Interviewer: The target is TusB, a sulfurtransferase complex subunit from Spirabiliibacterium: MLYTFSKSYYPEDELSLILANLRVDDAVLLWQEGVMLAQTHRTLLHALQTPCYALAQDIKARNLTALFAELPIIEQIDMAELVRVSERFHPQLAL

The starting binder is a nanobody, numbered sequentially along its chain: QVQLVESGGGSVQAGGSLRLSCAASGNIRFIDLMGWFRQAPGKEREGVAALNTEDGTTYYADSVKGRFTVSLDNAKNTVYLQMNSLKPEDTALYYCAARTLFSDGGRLTASRYAYWGQGTQVTVSA

Structure prediction before any mutation:
């Protein structure tokens, strides 16, 4: 399953519960305002056992390029790569 | 999480050979691309070679083509870098890296790789 995060804020207890229930074949996508989670919840994202992706255009639009350079575990992807992620990890769960 | 452990570094004279190894472990089922990078003192980390783990396709920086060979042992989840005809300019800290998504863009671009080893030193004397 692909868990997509589009909001800049999620309560810590809710976010932690979602991430604790990730399975071996799941992945995380940060896009839109959800790229802000790398700033506000860095430790939780760094501890992920699943792939984690972030949409590069949303990172650039919010001036977060330097932040994500420090977080290589979060793979930056373009729109063509997002299509491949969606084909590999399905269905999607929008959060 | 993915762990990468490099080995096989050392010192050799120019013209010599070394073989580097990178053992991958953990949640490696999604790794599509493994690469070798190097960083000399005062320089940026640069791509050396990469291998698509699905189809075995290899990619090389122009500076190492014909001298270096990257290969994969699927049974051991280990990627090798065979380095022949070594030059003093090959002296660097060599890193193994991996990413879970392959694309033709950025296959030798360090910022596209999610997982990194600690590095192994290669020193080539004149």
């Amino acid at each position: 399953m692909l868990y997509t995060f589009s909001k800049s804020y999620y309560p810590e207890d809710e976010l932690s519960l979602i991430l604790a229930n990730l399975r071996v074949d799941d992945a995380v996508l940060l896009w839109q305002e959800g790229v802000m989670l790398a700033q506000t919840h860095r430790t939780l994202l760094h501890a992920l056992q699943t792939p984690c992706y972030a949409l590069a255009q949303d990172i650039k639009a919010r001036n977060l390029t330097a932040l994500f350079a420090e977080l290589p575990i979060i793979e930056q992807i373009d729109m063509a790569e997002l299509v491949r992620v969606s084909e590999r990890f399905h269905p999607q769960l929008a959060l | 999480q993915v762990q990468l452990v490099e080995s096989g570094g050392g010192s050799v004279q120019a013209g010599g050979s070394l073989r580097l190894s990178c053992a991958a472990s953990g949640n490696i089922r999604f790794i599509d691309l493994m690469g070798w990078f190097r960083q000399a003192p005062g320089k940026e980390r640069e791509g050396v070679a990469a291998l698509n783990t699905e189809d075995g396709t290899t990619y090389y920086a122009d500076s190492v083509k014909g001298r270096f060979t990257v290969s994969l042992d699927n049974a051991k989840n280990t990627v090798y870098l065979q380095m022949n005809s070594l030059k003093p300019e090959d002296t660097a800290l060599y890193y193994c890296a991996a990413r879970t998504l392959f694309s033709d863009g950025g296959r030798l671009t360090a910022s596209r790789y999610a997982y990194w080893g600690q590095g192994t030193q290669v020193t080539v004397s004149a």

Designer: Every structure and binding outcome here is a prediction from modelling, not a measurement.

Interviewer: The first candidate changes the binder's T to D at position 100 and Y to K at 113, both in CDR3. Is it a weaker or stronger predicted partner?

Designer: Much weaker, it appears, with no reliable pose. T100 hydrogen-bonds to the target's Y53 and E75, so aspartate may be repelled by E75. Y113 only grazes target P72.

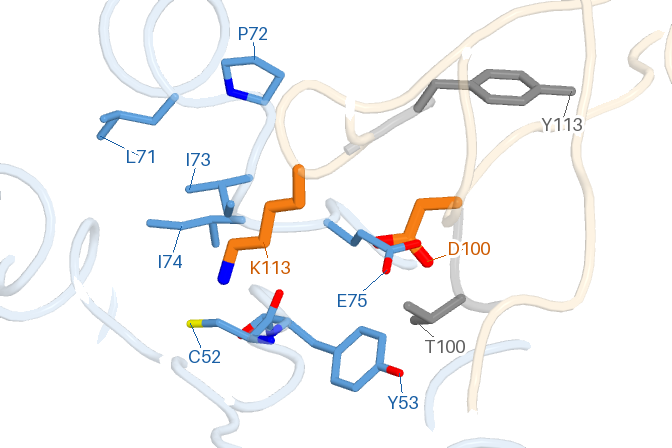
T to D at 100 and Y to K at 113, overlaid on the earlier pose near Y53, P72 and E75, with old side chains gray, new ones orange and target residues blue. Each close-up shows one of several predicted models, with close polar atoms joined by dashes; some don't hold up in repeat predictions, and the text doesn't count them.

Interviewer: What affinity change is expected from T to Y at 100 with Y to I at 115?

Designer: A decrease, and the pose is uncertain. Tyrosine may be too bulky for threonine's place, while the other substitution removes a CDR3 ring resting on target I73.

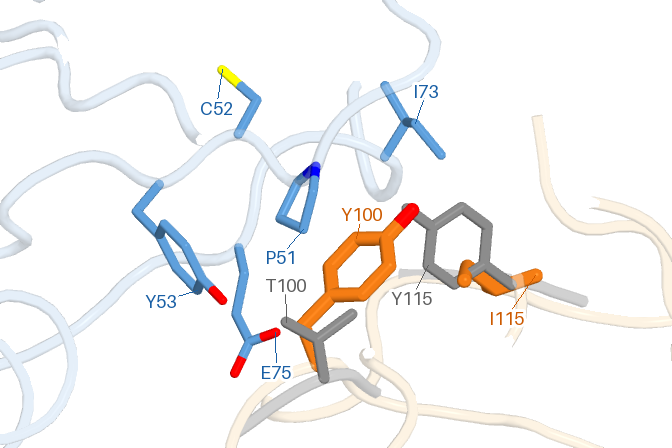
T to Y at 100 and Y to I at 115, with target Y53, I73 and E75.

Interviewer: Briefly: L to I at 101, G to T at 105, and predicted binding?

Designer: The pair improves it and becomes the current lead. L101 lies against the target's Y53 and V85; isoleucine also reaches E81 and R84, perhaps fitting that helix better. Neither residue at 105 makes steady contact. Binder E54 gains a salt bridge to target R88, while binder S103 loses its packing against E81.

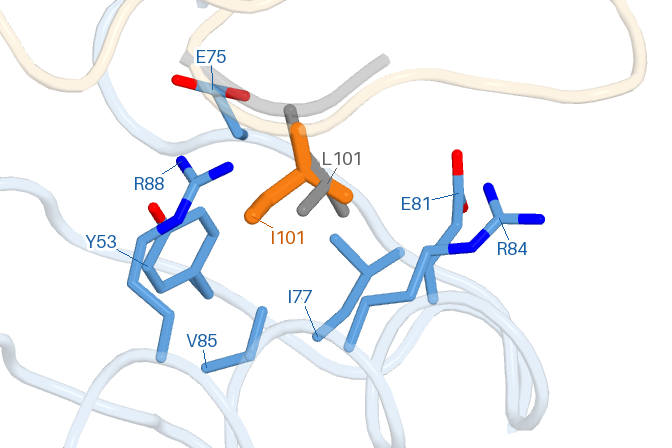
L to I at 101, with target Y53, E81, R84 and V85.

Interviewer: True or false: R to K at 112 with A to E at 114 is predicted to outbind the current lead.

Designer: False, it would fall far short, with no dependable pose. R112 forms a salt bridge with target E81, which lysine may not reproduce. A114 nestles against the target's I73 and E75, where glutamate would add bulk and a like charge.

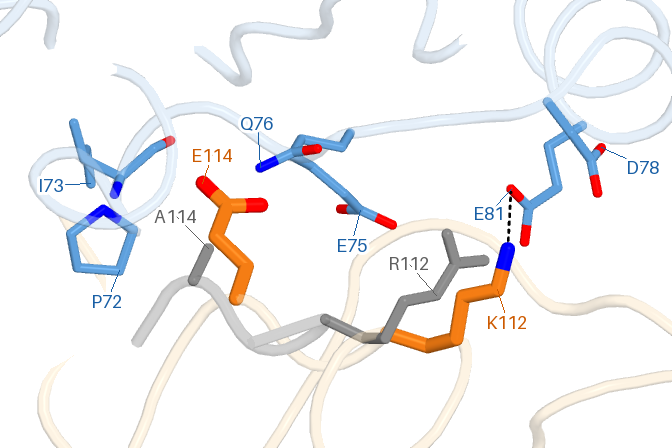
R to K at 112 and A to E at 114, with target I73, E75 and E81.

Interviewer: Do F to Y at 30 and F to P at 102 undermine the current lead's predicted binding?

Designer: No, they build on it, and both carry forward. In CDR1, tyrosine keeps phenylalanine's packing against the target's D25 and F89 and adds a hydrogen bond to D25, though contact with R88 lapses here. Proline retains the backbone bond to target R84 and adds packing against R84 and R88. These gains may offset binder R99 losing its salt bridges to E75 and E81.

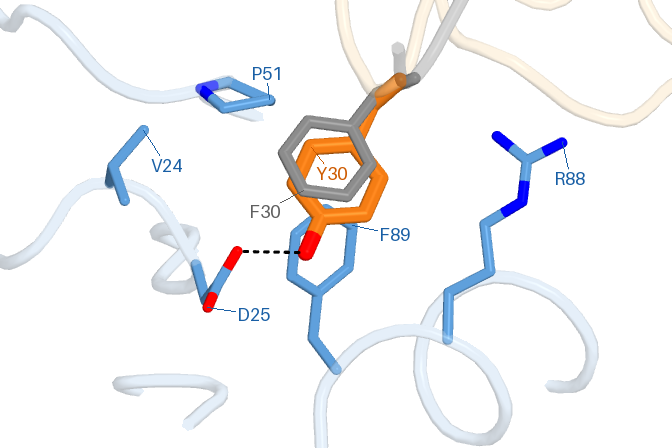
F to Y at 30, with target D25, R88 and F89.

Interviewer: Does R to Y at 29 with Y to N at 113 make a weaker or stronger partner?

Designer: Far weaker, the prediction says, and no clear pose emerges. Binder R29 pairs with target D25, so losing its charge is a plausible cause, though 113 changes too.

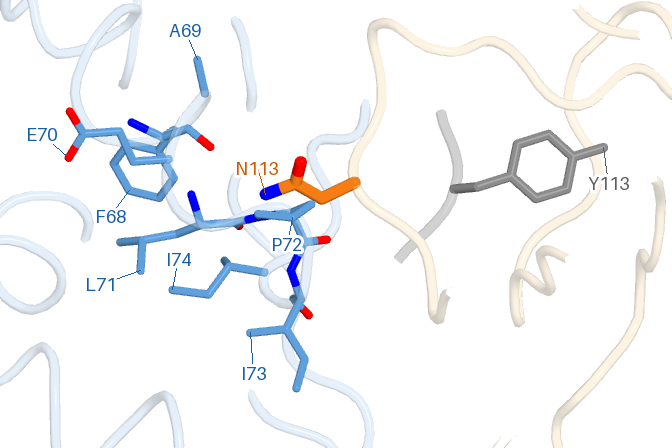
Y to N at 113, overlaid on the earlier pose near target P72 and I73.

Interviewer: And the expected affinity change for T to I at 100 with Y to S at 113?

Designer: A large decrease, without a trustworthy pose. Isoleucine branches like threonine but lacks the hydroxyl for bonding to the target's Y53 and E75. Serine's share of the loss is unknown.

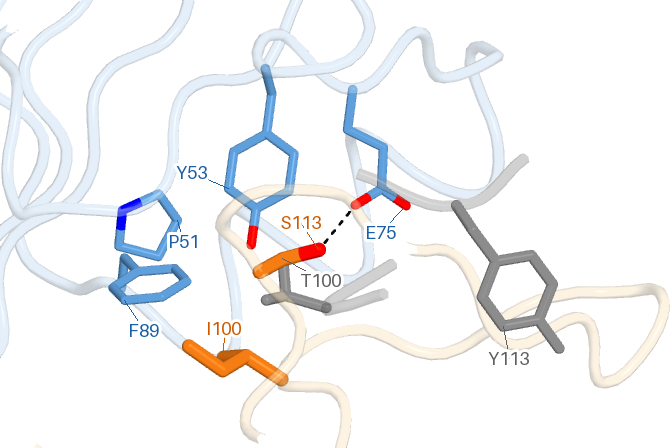
T to I at 100 and Y to S at 113, with target Y53 and E75.

Interviewer: What do D to Q at 104 and Y to N at 115 do to modelled binding?

Designer: They impair it severely, leaving the pose unresolved. Glutamine cannot keep D104's salt bridge to target R84, and asparagine offers target I73 little nonpolar surface. Either could matter.

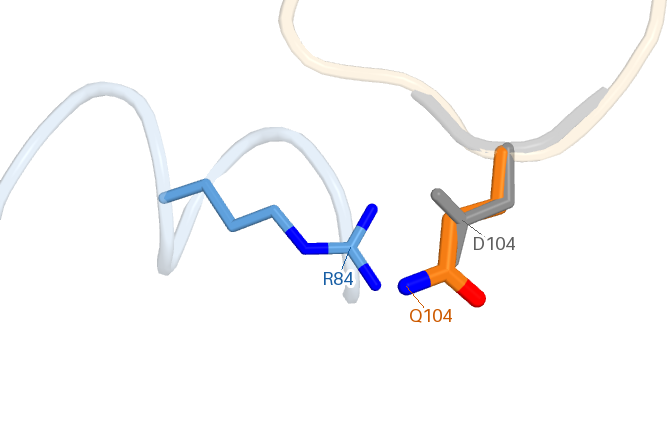
D to Q at 104, with target R84.

Interviewer: True or false: R to P at 29 with Y to F at 113 would beat the current lead.

Designer: False, it is predicted to underperform. Proline trades the salt bridge with target D25 for packing against P51, and binder Y30 loses its D25 bond too. Binder Q1 and N27 lose bonds to the target's backbone, and F113 makes no steady contact. That suggests R29 helps hold this region in place.

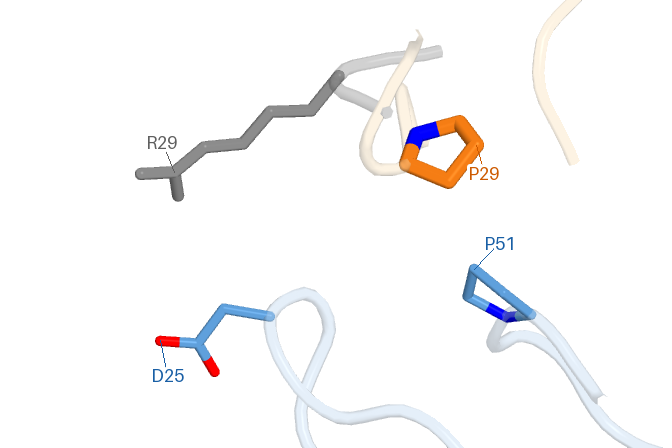
R to P at 29, with target D25 and P51.

Interviewer: Does S to R at 103 with Y to N at 115 undermine predicted binding?

Designer: Yes, badly, and the model finds no convincing pose. In the current lead, S103 hydrogen-bonds to target E81. Arginine complements that charge but may not fit, and the ring against target I73 is gone again.

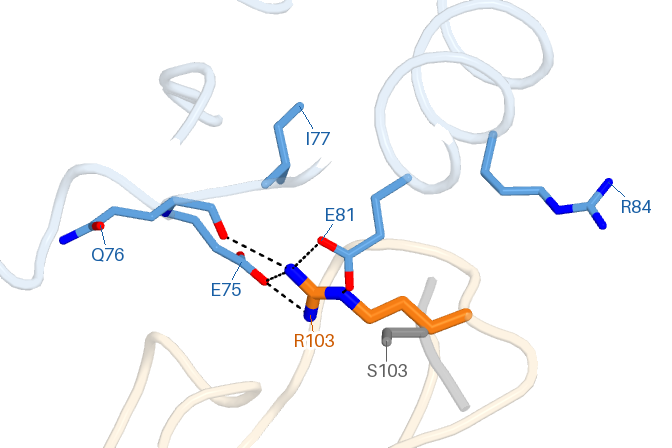
S to R at 103, with target E75, E81 and R84.

Interviewer: Weaker or stronger with Y to L at 30 and Y to H at 115?

Designer: Much weaker in the prediction, with the pose in doubt. Leucine cannot hydrogen-bond to target D25 as Y30 does, and the smaller, more polar histidine may cover target I73 less well.

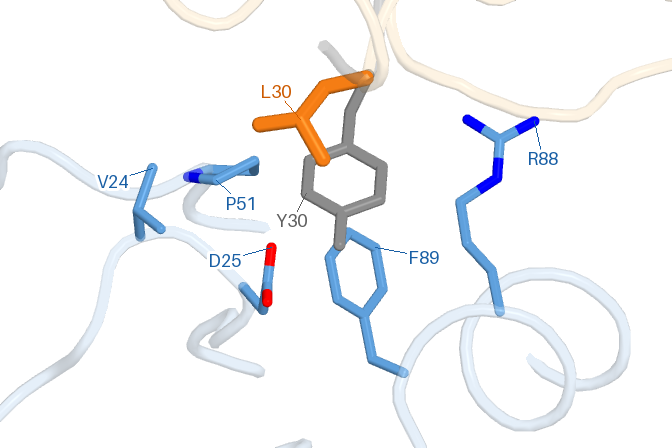
Y to L at 30, with target D25 and F89.

Interviewer: What is expected of affinity with D to L at 32 and T to I at 100?

Designer: A steep drop, with no settled pose. Leucine removes a CDR1 salt bridge to target R88, and isoleucine again removes the hydroxyl at 100. This candidate cannot separate the two.

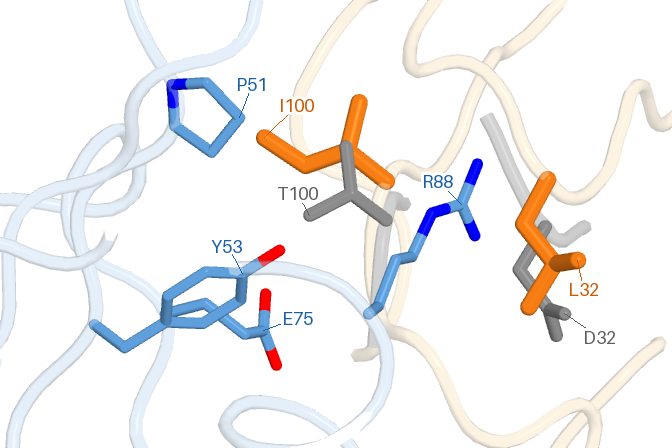
D to L at 32 and T to I at 100, with target Y53, E75 and R88.

Interviewer: Briefly: D to L at 32, R to V at 107, and predicted binding?

Designer: They improve it, making this the current lead. Leucine only brushes target R88, and neither residue at 107 makes steady contact. Binder T105 gains a hydrogen bond to target E81, while D104 loses its bridge to R84. The contacts don't clearly explain the gain. Both lost bridges seem dispensable, which points toward T100 and Y115 in the earlier losses.

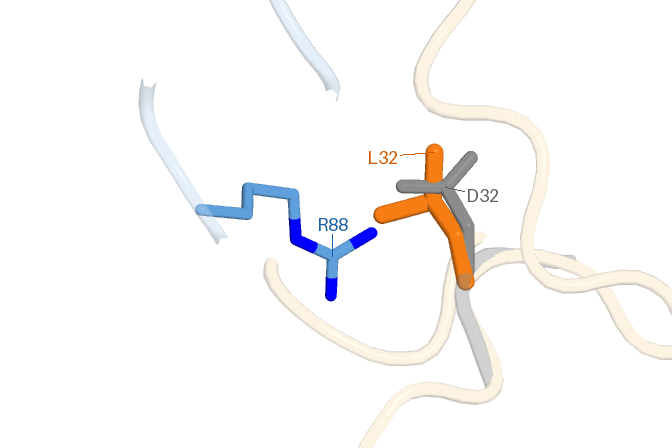
D to L at 32, with target R88.

Interviewer: True or false: T to R at 100 with S to K at 103 is expected to outbind the current lead.

Designer: False, it would trail far behind, with no reliable pose. The target's E75 and E81 are acidic, but the short hydroxyl side chains already bond to them, and long basic ones probably crowd the site.

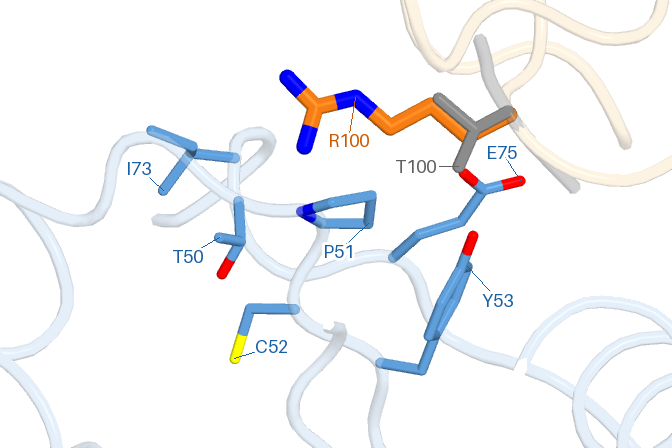
T to R at 100, with target P51, Y53 and E75.

Interviewer: Do Y to W at 30 and I to P at 101 undermine what the current lead does well?

Designer: Yes, predicted binding falls sharply. Tryptophan adds packing against the target's V24 and P51 but loses the hydrogen bond to D25. Proline, lacking a backbone NH, gives up I101's backbone bond to target E75, along with its packing there, and contacts Y53 and R88 instead. Binder S103 and T105 both lose E81, suggesting a shifted loop.

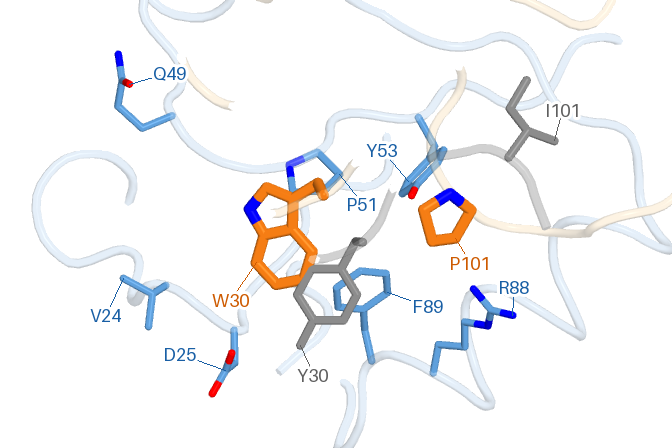
Y to W at 30 and I to P at 101, with target V24, D25, Y53 and R88.

Interviewer: Is Y to S at 30 with P to W at 102 a weaker or stronger predicted partner?

Designer: Far weaker, it appears. Serine touches target P51 but loses D25 and F89. Tryptophan meets only target R84, whereas proline also covers V85 and R88. Binder R99 regains its bridge to E81, apparently too little to offset these losses and those at binder E54, I101 and T105.

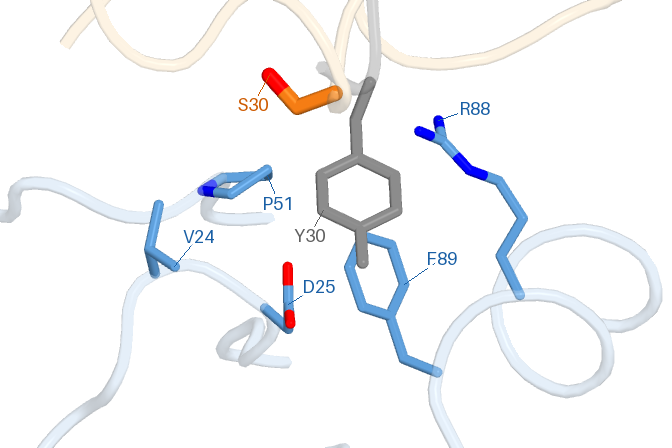
Y to S at 30, with target D25, P51 and F89.

Interviewer: Which design is best overall?

Designer: The one carrying Y30, L32, I101, P102, T105 and V107, predicted to bind far better than the start, with a confident interface: QVQLVESGGGSVQAGGSLRLSCAASGNIRYILLMGWFRQAPGKEREGVAALNTEDGTTYYADSVKGRFTVSLDNAKNTVYLQMNSLKPEDTALYYCAARTIPSDTGVLTASRYAYWGQGTQVTVSA

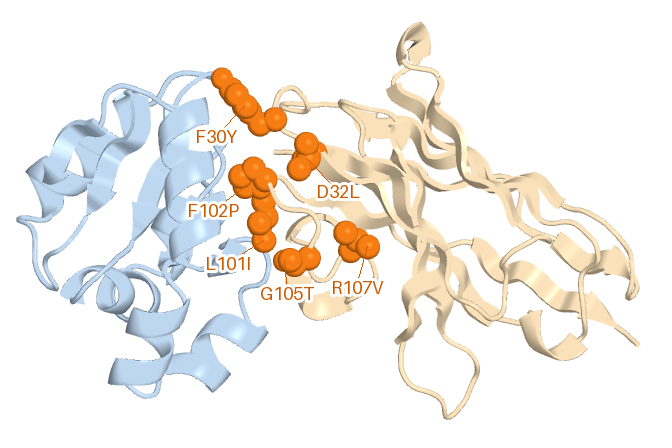
The final complex, with the target pale blue, the binder pale orange and side chains that differ from the start as orange spheres.

Interviewer: What does this target want from a binder?

Designer: Substitutions come in pairs, so single-position preferences are inferences. The predictions favor a compact CDR3: threonine at 100 bonding to the target's Y53 and E75, isoleucine at 101 against E75, I77 and E81, and proline at 102 against the R84 to R88 stretch of helix. Target E81 suits small hydroxyls at 103 and 105 and arginine at 112, while I73 suits alanine at 114 and tyrosine at 115. In CDR1, they favor arginine at 29 and tyrosine at 30 engaging target D25, with the ring on F89. Binder E54 pairs with R88, and no acid seems needed at 32.

They disfavor replacing T100, long basic side chains at 103, an acid near target E75, and giving up either tyrosine at 30 or 115.